Target, a bacterial GxxExxY protein: MLESVYEEALAWELSEAGLRVERQKAVPILYKENVLATPLKLDLLLNGLVIVECKATSKYNDIFAAQCLTYLRLINLKLGIVVNFGERMVKDGFHRVVNGL

Starting design, an antibody Fv: VH: DVQLQESGPSLVKPSQTLSLTCSVTGDSITDGDWSWIRKFPGNRLEYMGYVNDFGHAHYNPSLKSRISITRDTSKNQYYLDLNSVTTEDTATYYCANEDLGYWGQGTLVTVSA VL: DIVLTQSPATLSVTPGNSVSLSCRASQSVSIFLHWYQQKSHESPRLLIKYTFVRTSGIPSRFRGRGRGTRFRLSINSVETEDFGMYFCQQELAGLDTFGGGTKLEIK

Co-folded model of the target and the binder:
């Protein structure tokens, strides 16, 4: 199953539940007063506060959490979730990432 | 060339439902978030809500009990219904797609007995 | 329930001078703060998205800065076409709000 299909289904459910869901969100980066040419690309941004990064791999990789934490720090957000759709159980696919909480 | 145009009554009586239509040309309302925003006498702007590309609507909590935003993709139109209006609902109503910076010209709706 | 407070309410300026408009949020909105201009008899016009990104066609004399709760819009060398109302806006689901506006007028 394609990662994009799972991501869209998750976005639909979260939107139905009442959250503002922004998909493939391009967030600009300001570095030393210059807007960088490549923005951050977030898989999902919930209510402008929570980053969700979606993966569809057989095996969770710690670099996913490190990437998510980098995004949180760059735009000063506190909470991210790495969701791996490749896990057998839904609960096993959710990985919480916290920036300074 | 994207255009948004509001249409509907300019006068509504208290306790009635205010109903407006936004007609969109030059882009599809199935892409992005399509909003209703109003401006009160005295220049205060209030974001009312939007309908997204899934067709799900999200509302300002202060209006949630009275507001409905719906769409008809075959007509490329979306709609505002605001129930149980009072004179405090008198405002200029705008339809908008804020991400793209497109706003309608606005329509003044007066609520008066 | 995010309240945006804009100051000053009115700013009088001679064309050619520079100004700075303030917007303060009651709680952090990260960089998700936008600036609009509204001239008489016109619809609002989006100037700046995400605190600092000018939209297409907006002159470089408009600059935004800030993060979290404190934001400013600068207009260097104000031109006669710049007079009008300026609003800040934050975008969160169910919490979208506008500031009360700053009127920029000729001195």
């Amino acid at each position: 199953m394609l990662e994009s299909v799972y991501e869209e289904a998750l976005a639909w459910e979260l939107s139905e539940a009442g959250l503002r869901v922004e998909r493939q969100k391009a967030v600009p980066i300001l570095y030393k007063e210059n807007v960088l040419a490549t923005p951050l690309k977030l898989d999902l941004l919930l209510n402008g506060l929570v980053i969700v990064e979606c993966k569809a791999t057989s095996k969770y990789n710690d670099i996913f959490a490190a990437q998510c934490l980098t995004y949180l720090r760059l735009i000063n957000l506190k909470l991210g979730i790495v969701v791996n759709f490749g896990e057998r159980m839904v609960k096993d696919g959710f990985h919480r990432v916290v920036n300074g909480l | 060339d994207v255009q948004l145009q509001e249409s509907g009554p300019s006068l509504v009586k208290p306790s009635q439902t205010l109903s407006l239509t936004c007609s969109v040309t030059g882009d599809s309302i199935t892409d992005g978030d399509w909003s209703w925003i109003r401006k009160f006498p005295g220049n205060r702007l209030e974001y009312m809500g939007y309908v997204n590309d899934f067709g799900h609507a999200h509302y300002n909590p202060s209006l949630k009990s009275r507001i409905s935003i719906t769409r008809d993709t075959s007509k490329n139109q979306y709609y505002l219904d605001l129930n149980s209006v009072t004179t405090e609902d008198t405002a200029t109503y705008y339809c908008a797609n804020e991400d793209l910076g497109y706003w309608g010209q606005g329509t003044l709706v007066t609520v008066s007995a | 329930d995010i309240v945006l407070t804009q100051s000053p309410a009115t700013l009088s300026v001679t064309p050619g001078n520079s100004v700075s408009l303030s917007c303060r949020a009651s709680q952090s909105v990260s960089i998700f703060l936008h600036w609009y201009q509204q001239k008489s008899h016109e619809s609002p016009r989006l100037l700046i998205k995400y605190t600092f990104v000018r939209t297409s066609g907006i002159p470089s004399r408009f600059r935004g800065r800030g993060r979290g709760t404190r934001f400013r819009l600068s207009i260097n060398s104000v031109e006669t076409e710049d007079f009008g109302m300026y609003f800040c806006q934050q975008e969160l689901a169910g919490l979208d709000t506008f500031g009360g506006g700053t009127k920029l007028e000729i001195k």

The site spans a target helix carrying W12 and S15, the stretch from R20 to V35, and patches around G48 and I75. The heavy chain covers the helix, the light chain covers the P28 loop and both patches, and the two chains meet at target R20. Numbering is sequential along each chain. All structures and binding outcomes here come from a prediction model, and none is measured.

Step 1 makes light-chain S30D+Y50Q+F52R+L92E in the starting design, and predicted affinity falls. Light-chain R52 gains a salt bridge to target E33, but Q50 loses the tyrosine's hydrogen bond and packing with target K25, and E92 gives up packing on target G48. These losses may outweigh the gain. The start remains the working design.

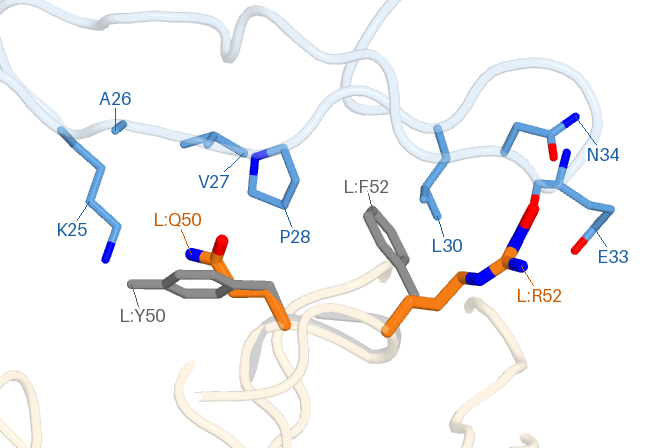
Light-chain F52R and Y50Q near target K25, P28 and E33, with old side chains gray, new ones orange and target residues blue. Each close-up shows one of several predicted models, with close polar atoms joined by dashes; the text counts only contacts that most of the models share.

Step 2, heavy-chain H58T, is predicted to impair binding. The histidine hydrogen-bonds to the backbone of target S15 and L19 and rests against S15 and G18. Threonine makes no lasting contact, probably because it is too short, so histidine stays.

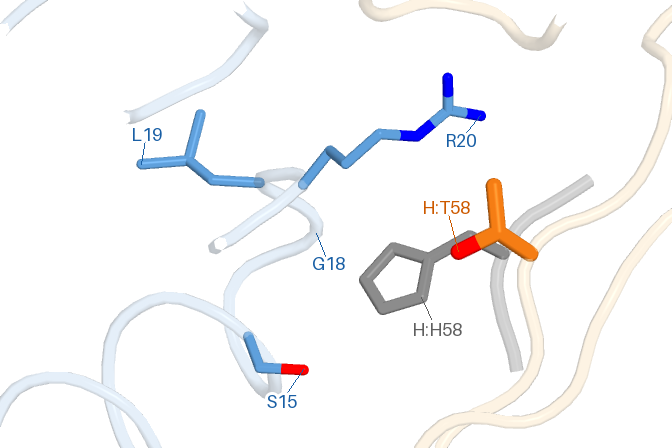
Heavy-chain H58T beside target S15, G18 and L19.

Step 3 combines heavy-chain D31S+A57G with light-chain F52R+L92H, and predicted affinity rises. Neither heavy-chain position contacts the target steadily, before or after. Light-chain R52 trades packing on target P28 and I29 for a salt bridge to E33 and a hydrogen bond to the K32 backbone, while still lying against L30 and V35. Where leucine only rested on target G48, light-chain H92 hydrogen-bonds to that backbone and touches target L49. The new polar contacts plausibly help, though no replacement is isolated. This becomes the working design.

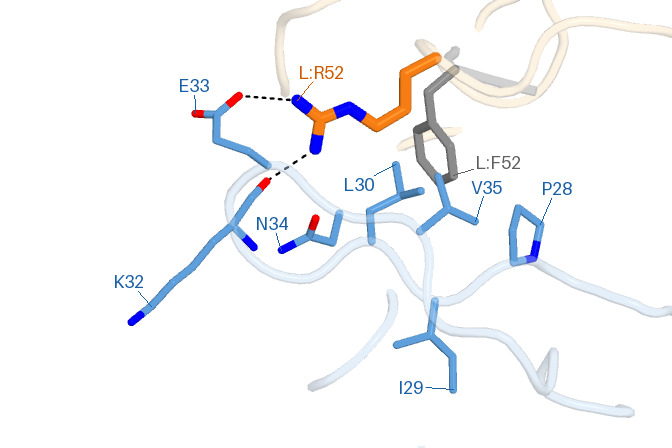
Light-chain F52R beside target L30, K32, E33 and V35.

With light-chain I31W+F32Y+A93S+D96E in step 4, the modelled interface deteriorates. Light-chain W31 shifts from target V27 to I75, and Y32 leaves target L45 and bonds to the I75 backbone. Light-chain S30, H92 and position 93 lose their hydrogen bonds to the target backbone, although E96 keeps the salt bridge to target R20. The added bulk may displace the loops, and the set is dropped.

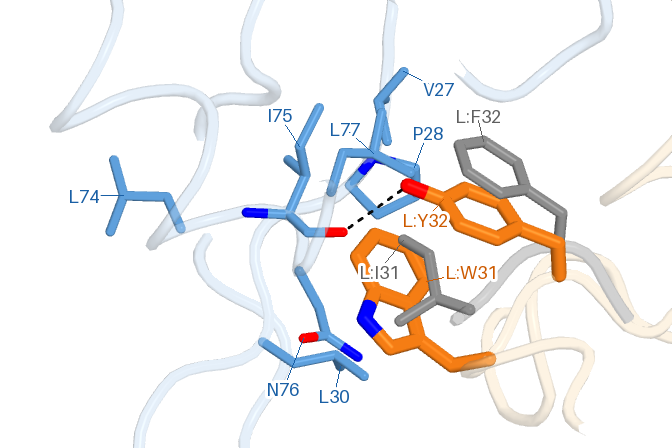
Light-chain I31W and F32Y near target V27, L30 and I75.

Step 5 joins heavy-chain D53E to light-chain E91D+A93G+D96F, and predicted affinity increases. Heavy-chain E53 forms a salt bridge with target R23, which the shorter aspartate only grazes in the working design. Light-chain D91 loses a salt bridge to target K25 but gains a backbone hydrogen bond with target R20, while G93 keeps the backbone bond to target N47. Light-chain F96 lies against target R20 in place of a salt bridge, a reasonable exchange because arginine's flat tip suits aromatic rings. The credit cannot be divided, and all four replacements carry forward.

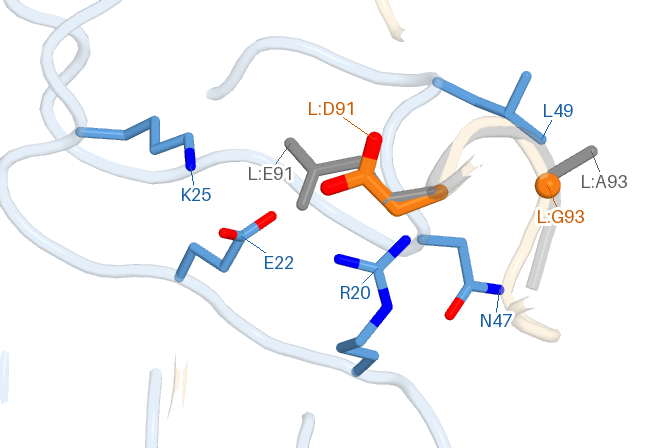
Light-chain E91D and A93G near target R20, K25 and N47.

In step 6, heavy-chain F54Q with light-chain Y50F+D91T+G93K, predicted affinity falls sharply. The model cannot place the binder reliably, so the new contacts are unknown. The set removes the ring against target E8, A11 and W12 and the hydroxyl that probably bonds to target K25, and either loss could matter. The working design stands.

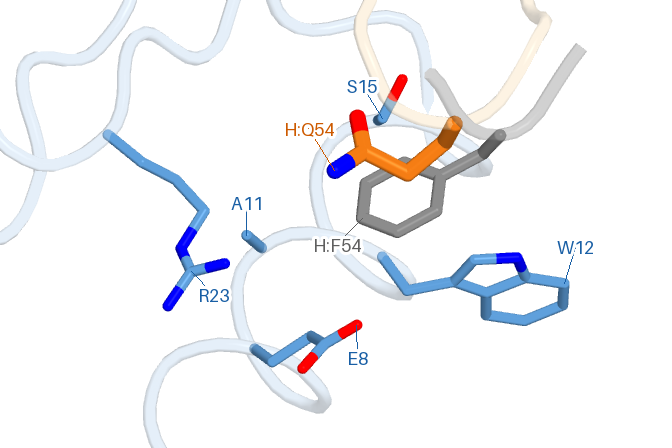
Heavy-chain F54Q with target E8, A11 and W12.

Step 7, heavy-chain H56Q with light-chain Y50F+R52F+H92W, is predicted to impair binding severely. The original residues all make hydrogen bonds, to target S15, K25 and the backbone of K32, E33 and G48. No dependable complex emerges to show which change is responsible, and none is kept.

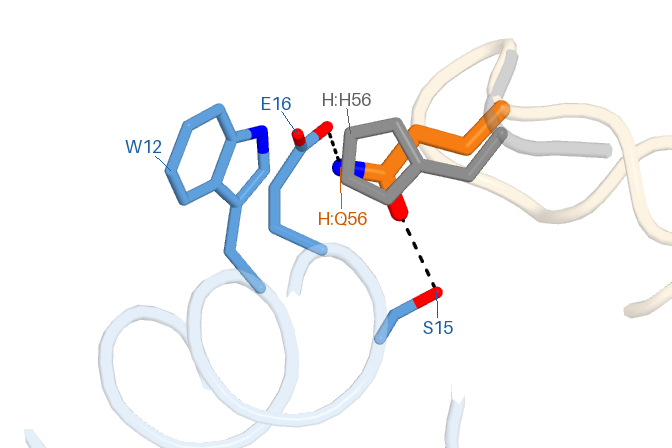
Heavy-chain H56Q with target W12, S15 and E16.

Step 8 tries heavy-chain H56Y+H58Q with light-chain S30L+Y50V, and predicted affinity is far lower. Both histidines on the target helix go, along with the side chains that bond to target I75 and K25. Step 2 makes the loss of heavy-chain H58 a suspect, but the binder's position is too uncertain to confirm this. The set is discarded.

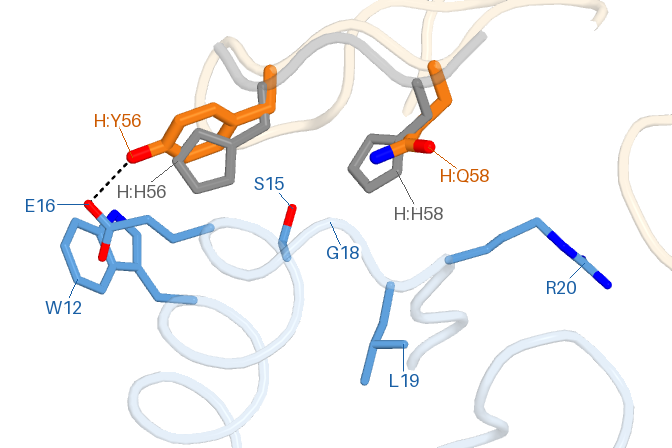
Heavy-chain H56Y and H58Q with target W12, S15 and G18.

Step 9 pairs heavy-chain F54Y+H56M with light-chain S30F+G93M, and the modelled interface deteriorates greatly. Heavy-chain Y54 keeps target W12 but loses E8 and A11, and hydrogen bonds to target S15 disappear at heavy-chain positions 52, 56 and 58. Light-chain F30 and M93 add packing but forfeit the bonds to the backbone of target I75 and N47. Extra nonpolar contact seems a poor substitute here, and nothing carries forward.

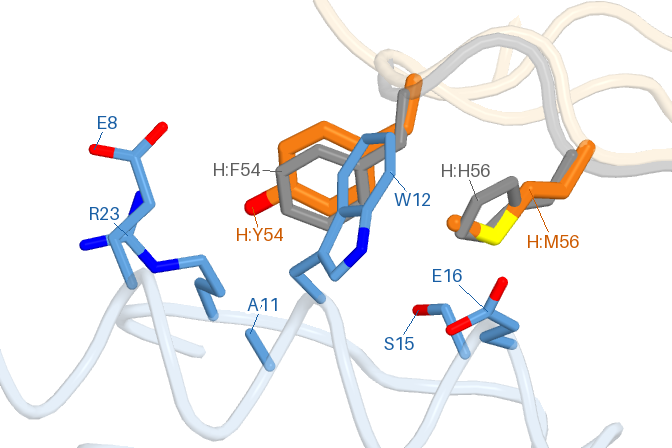
Heavy-chain F54Y and H56M beside target E8, A11, W12 and S15.

Light-chain R52F+D91S+G94S+F96D makes up step 10, and predicted affinity decreases. Light-chain F52 regains target P28 and I29 but cannot hydrogen-bond to that loop, and S94 loses the glycine's backbone bond to target N47. Light-chain D96 restores the salt bridge to target R20, while heavy-chain Y50 loses contact with that arginine. The restored charge pair does not rescue the set, which is dropped.

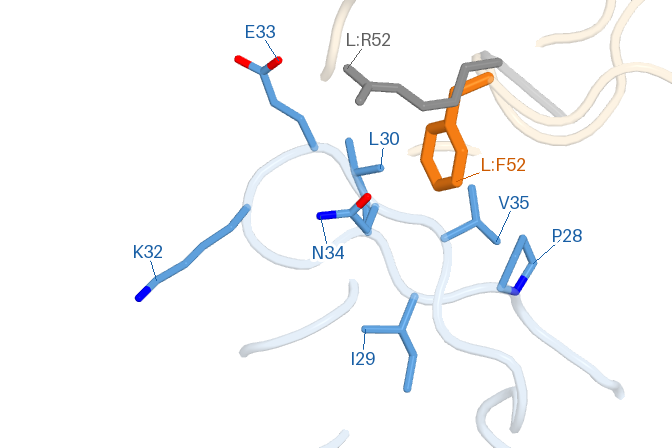
Light-chain R52F beside target P28, I29, L30 and V35.

Step 11, heavy-chain H56I, leaves predicted affinity about the same. Isoleucine still touches target S15 and E16, but loses contact with W12 and the hydrogen bond to S15. That bond therefore appears dispensable when packing remains. The working design keeps histidine.

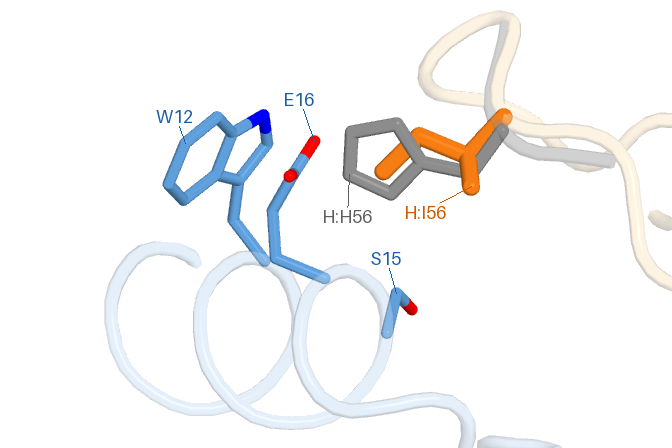
Heavy-chain H56I beside target W12, S15 and E16.

Step 12 brings heavy-chain Y50W+E53R together with light-chain S30L+F32W, and predicted affinity falls steeply. There is no trustworthy placement to inspect. Heavy-chain R53 puts a positive charge where glutamate paired with target R23, and the tryptophans may crowd their sites, but both explanations are conjecture. The set is rejected.

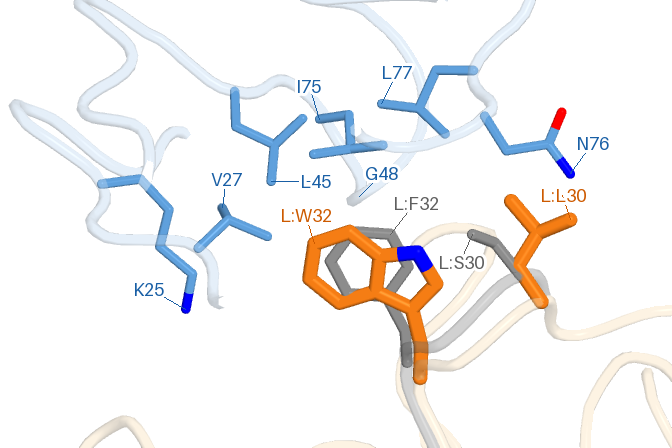
Light-chain F32W and S30L with target V27, L45 and I75.

Step 13, heavy-chain D33M, is predicted to improve binding. The aspartate, paired with target R20 at the start, has no steady contact in the working design. Methionine lies against that arginine, and light-chain G93 gains a backbone hydrogen bond with it, although heavy-chain H58 and light-chain F32 shed some contacts. Exchanging an idle charge for a flexible nonpolar side chain probably gives target R20 a closer fit. The replacement joins the working design.

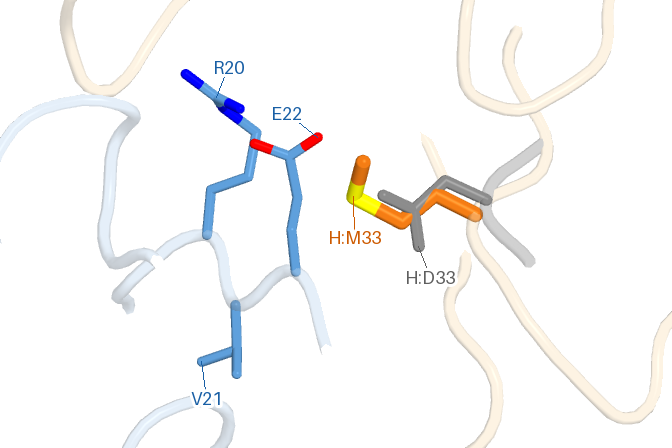
Heavy-chain D33M beside target R20, V21 and E22.

After light-chain V53A in step 14, predicted affinity is essentially unchanged. Alanine touches target P28 and V35 as valine does, suggesting that the extra methyl groups add little. Valine is retained.

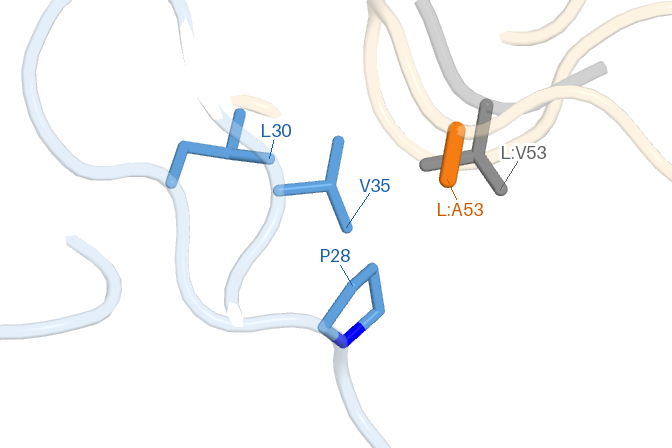
Light-chain V53A beside target P28, L30 and V35.

Step 15 makes heavy-chain F54Y with light-chain F32R+V53I+G93E, and predicted affinity is much lower. Light-chain R32 abandons target L45 and L77 for a salt bridge to target E22, close to the like charges of target R20 and K25. Light-chain E93 loses the backbone bonds with target R20 and N47, and heavy-chain Y54 again covers less of the helix. Any of these may contribute, and the working design stands.

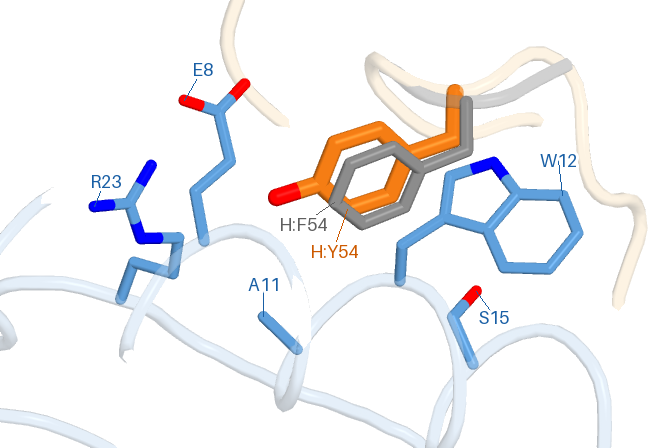
Heavy-chain F54Y beside target E8, A11, W12 and S15.

With heavy-chain Y50I+E98P and light-chain I31L+Y50T in step 16, the modelled interface deteriorates severely. Heavy-chain I50 no longer reaches target R20, and light-chain T50 keeps target P28 but loses the hydrogen bond to K25. Both tyrosines may be needed for their reach, and proline could also reshape its loop. None of these is kept.

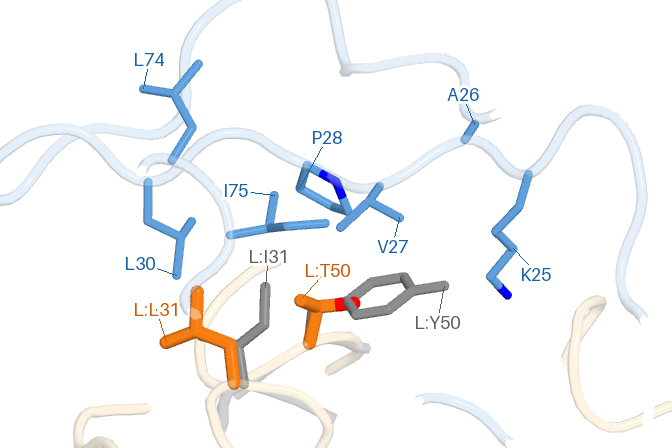
Light-chain I31L and Y50T near target K25, P28, L30 and I75.

Step 17 is heavy-chain E98G, and predicted affinity holds about level. Glycine removes a negative charge near target E22 and makes no steady contact itself. The contacts do not explain why relieving this apparent repulsion brings no gain. Glutamate stays.

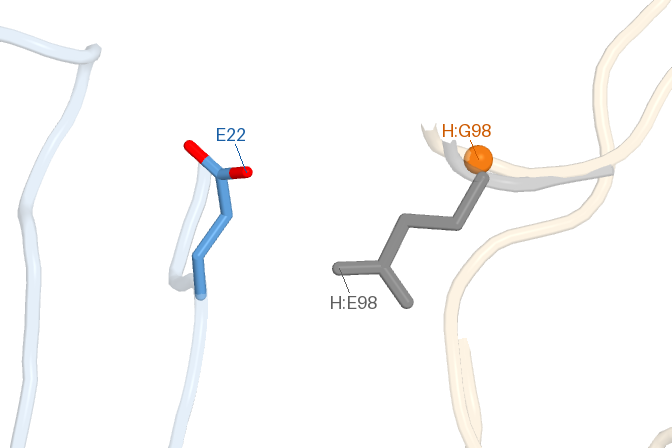
Heavy-chain E98G near target E22.

The best design is the one from step 13, with predicted affinity far higher than at the start and a confidently modelled interface. It carries heavy-chain D31S+D33M+D53E+A57G and light-chain F52R+E91D+L92H+A93G+D96F.

Final design: VH: DVQLQESGPSLVKPSQTLSLTCSVTGDSITSGMWSWIRKFPGNRLEYMGYVNEFGHGHYNPSLKSRISITRDTSKNQYYLDLNSVTTEDTATYYCANEDLGYWGQGTLVTVSA VL: DIVLTQSPATLSVTPGNSVSLSCRASQSVSIFLHWYQQKSHESPRLLIKYTRVRTSGIPSRFRGRGRGTRFRLSINSVETEDFGMYFCQQDHGGLFTFGGGTKLEIK

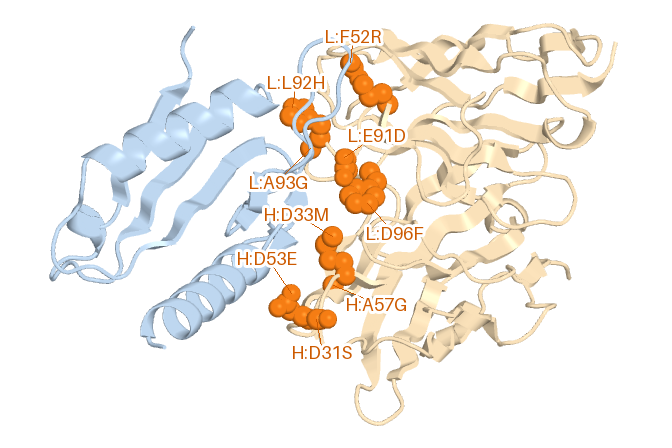
The whole final complex, with the target pale blue, the binder pale orange and side chains that differ from the start as orange spheres.

The predictions favor surrounding target R20 with nonpolar and aromatic side chains, namely heavy-chain M33 and Y50 and light-chain F96, supported by backbone hydrogen bonds from light-chain positions 91 and 93. Only the methionine's benefit is shown in isolation. Along the target helix they favor phenylalanine at heavy-chain 54 and a hydrogen-bonding histidine at 58, with an acid at 53 long enough to reach target R23.

On the light chain, the favored designs bond to the target backbone through a small S30, a long R52, H92 and the main chain of G93. They also keep light-chain F32 against target leucines and light-chain Y50 within reach of target K25. Heavy-chain H56I, heavy-chain E98G and light-chain V53A are each tolerated.

The predictions disfavor shortening heavy-chain H58 to threonine. They also disfavor bulky residues at light-chain 30 or 93, and replacing light-chain F32, heavy-chain F54 or either chain's Y50, though these warnings rest on replacements made in combination.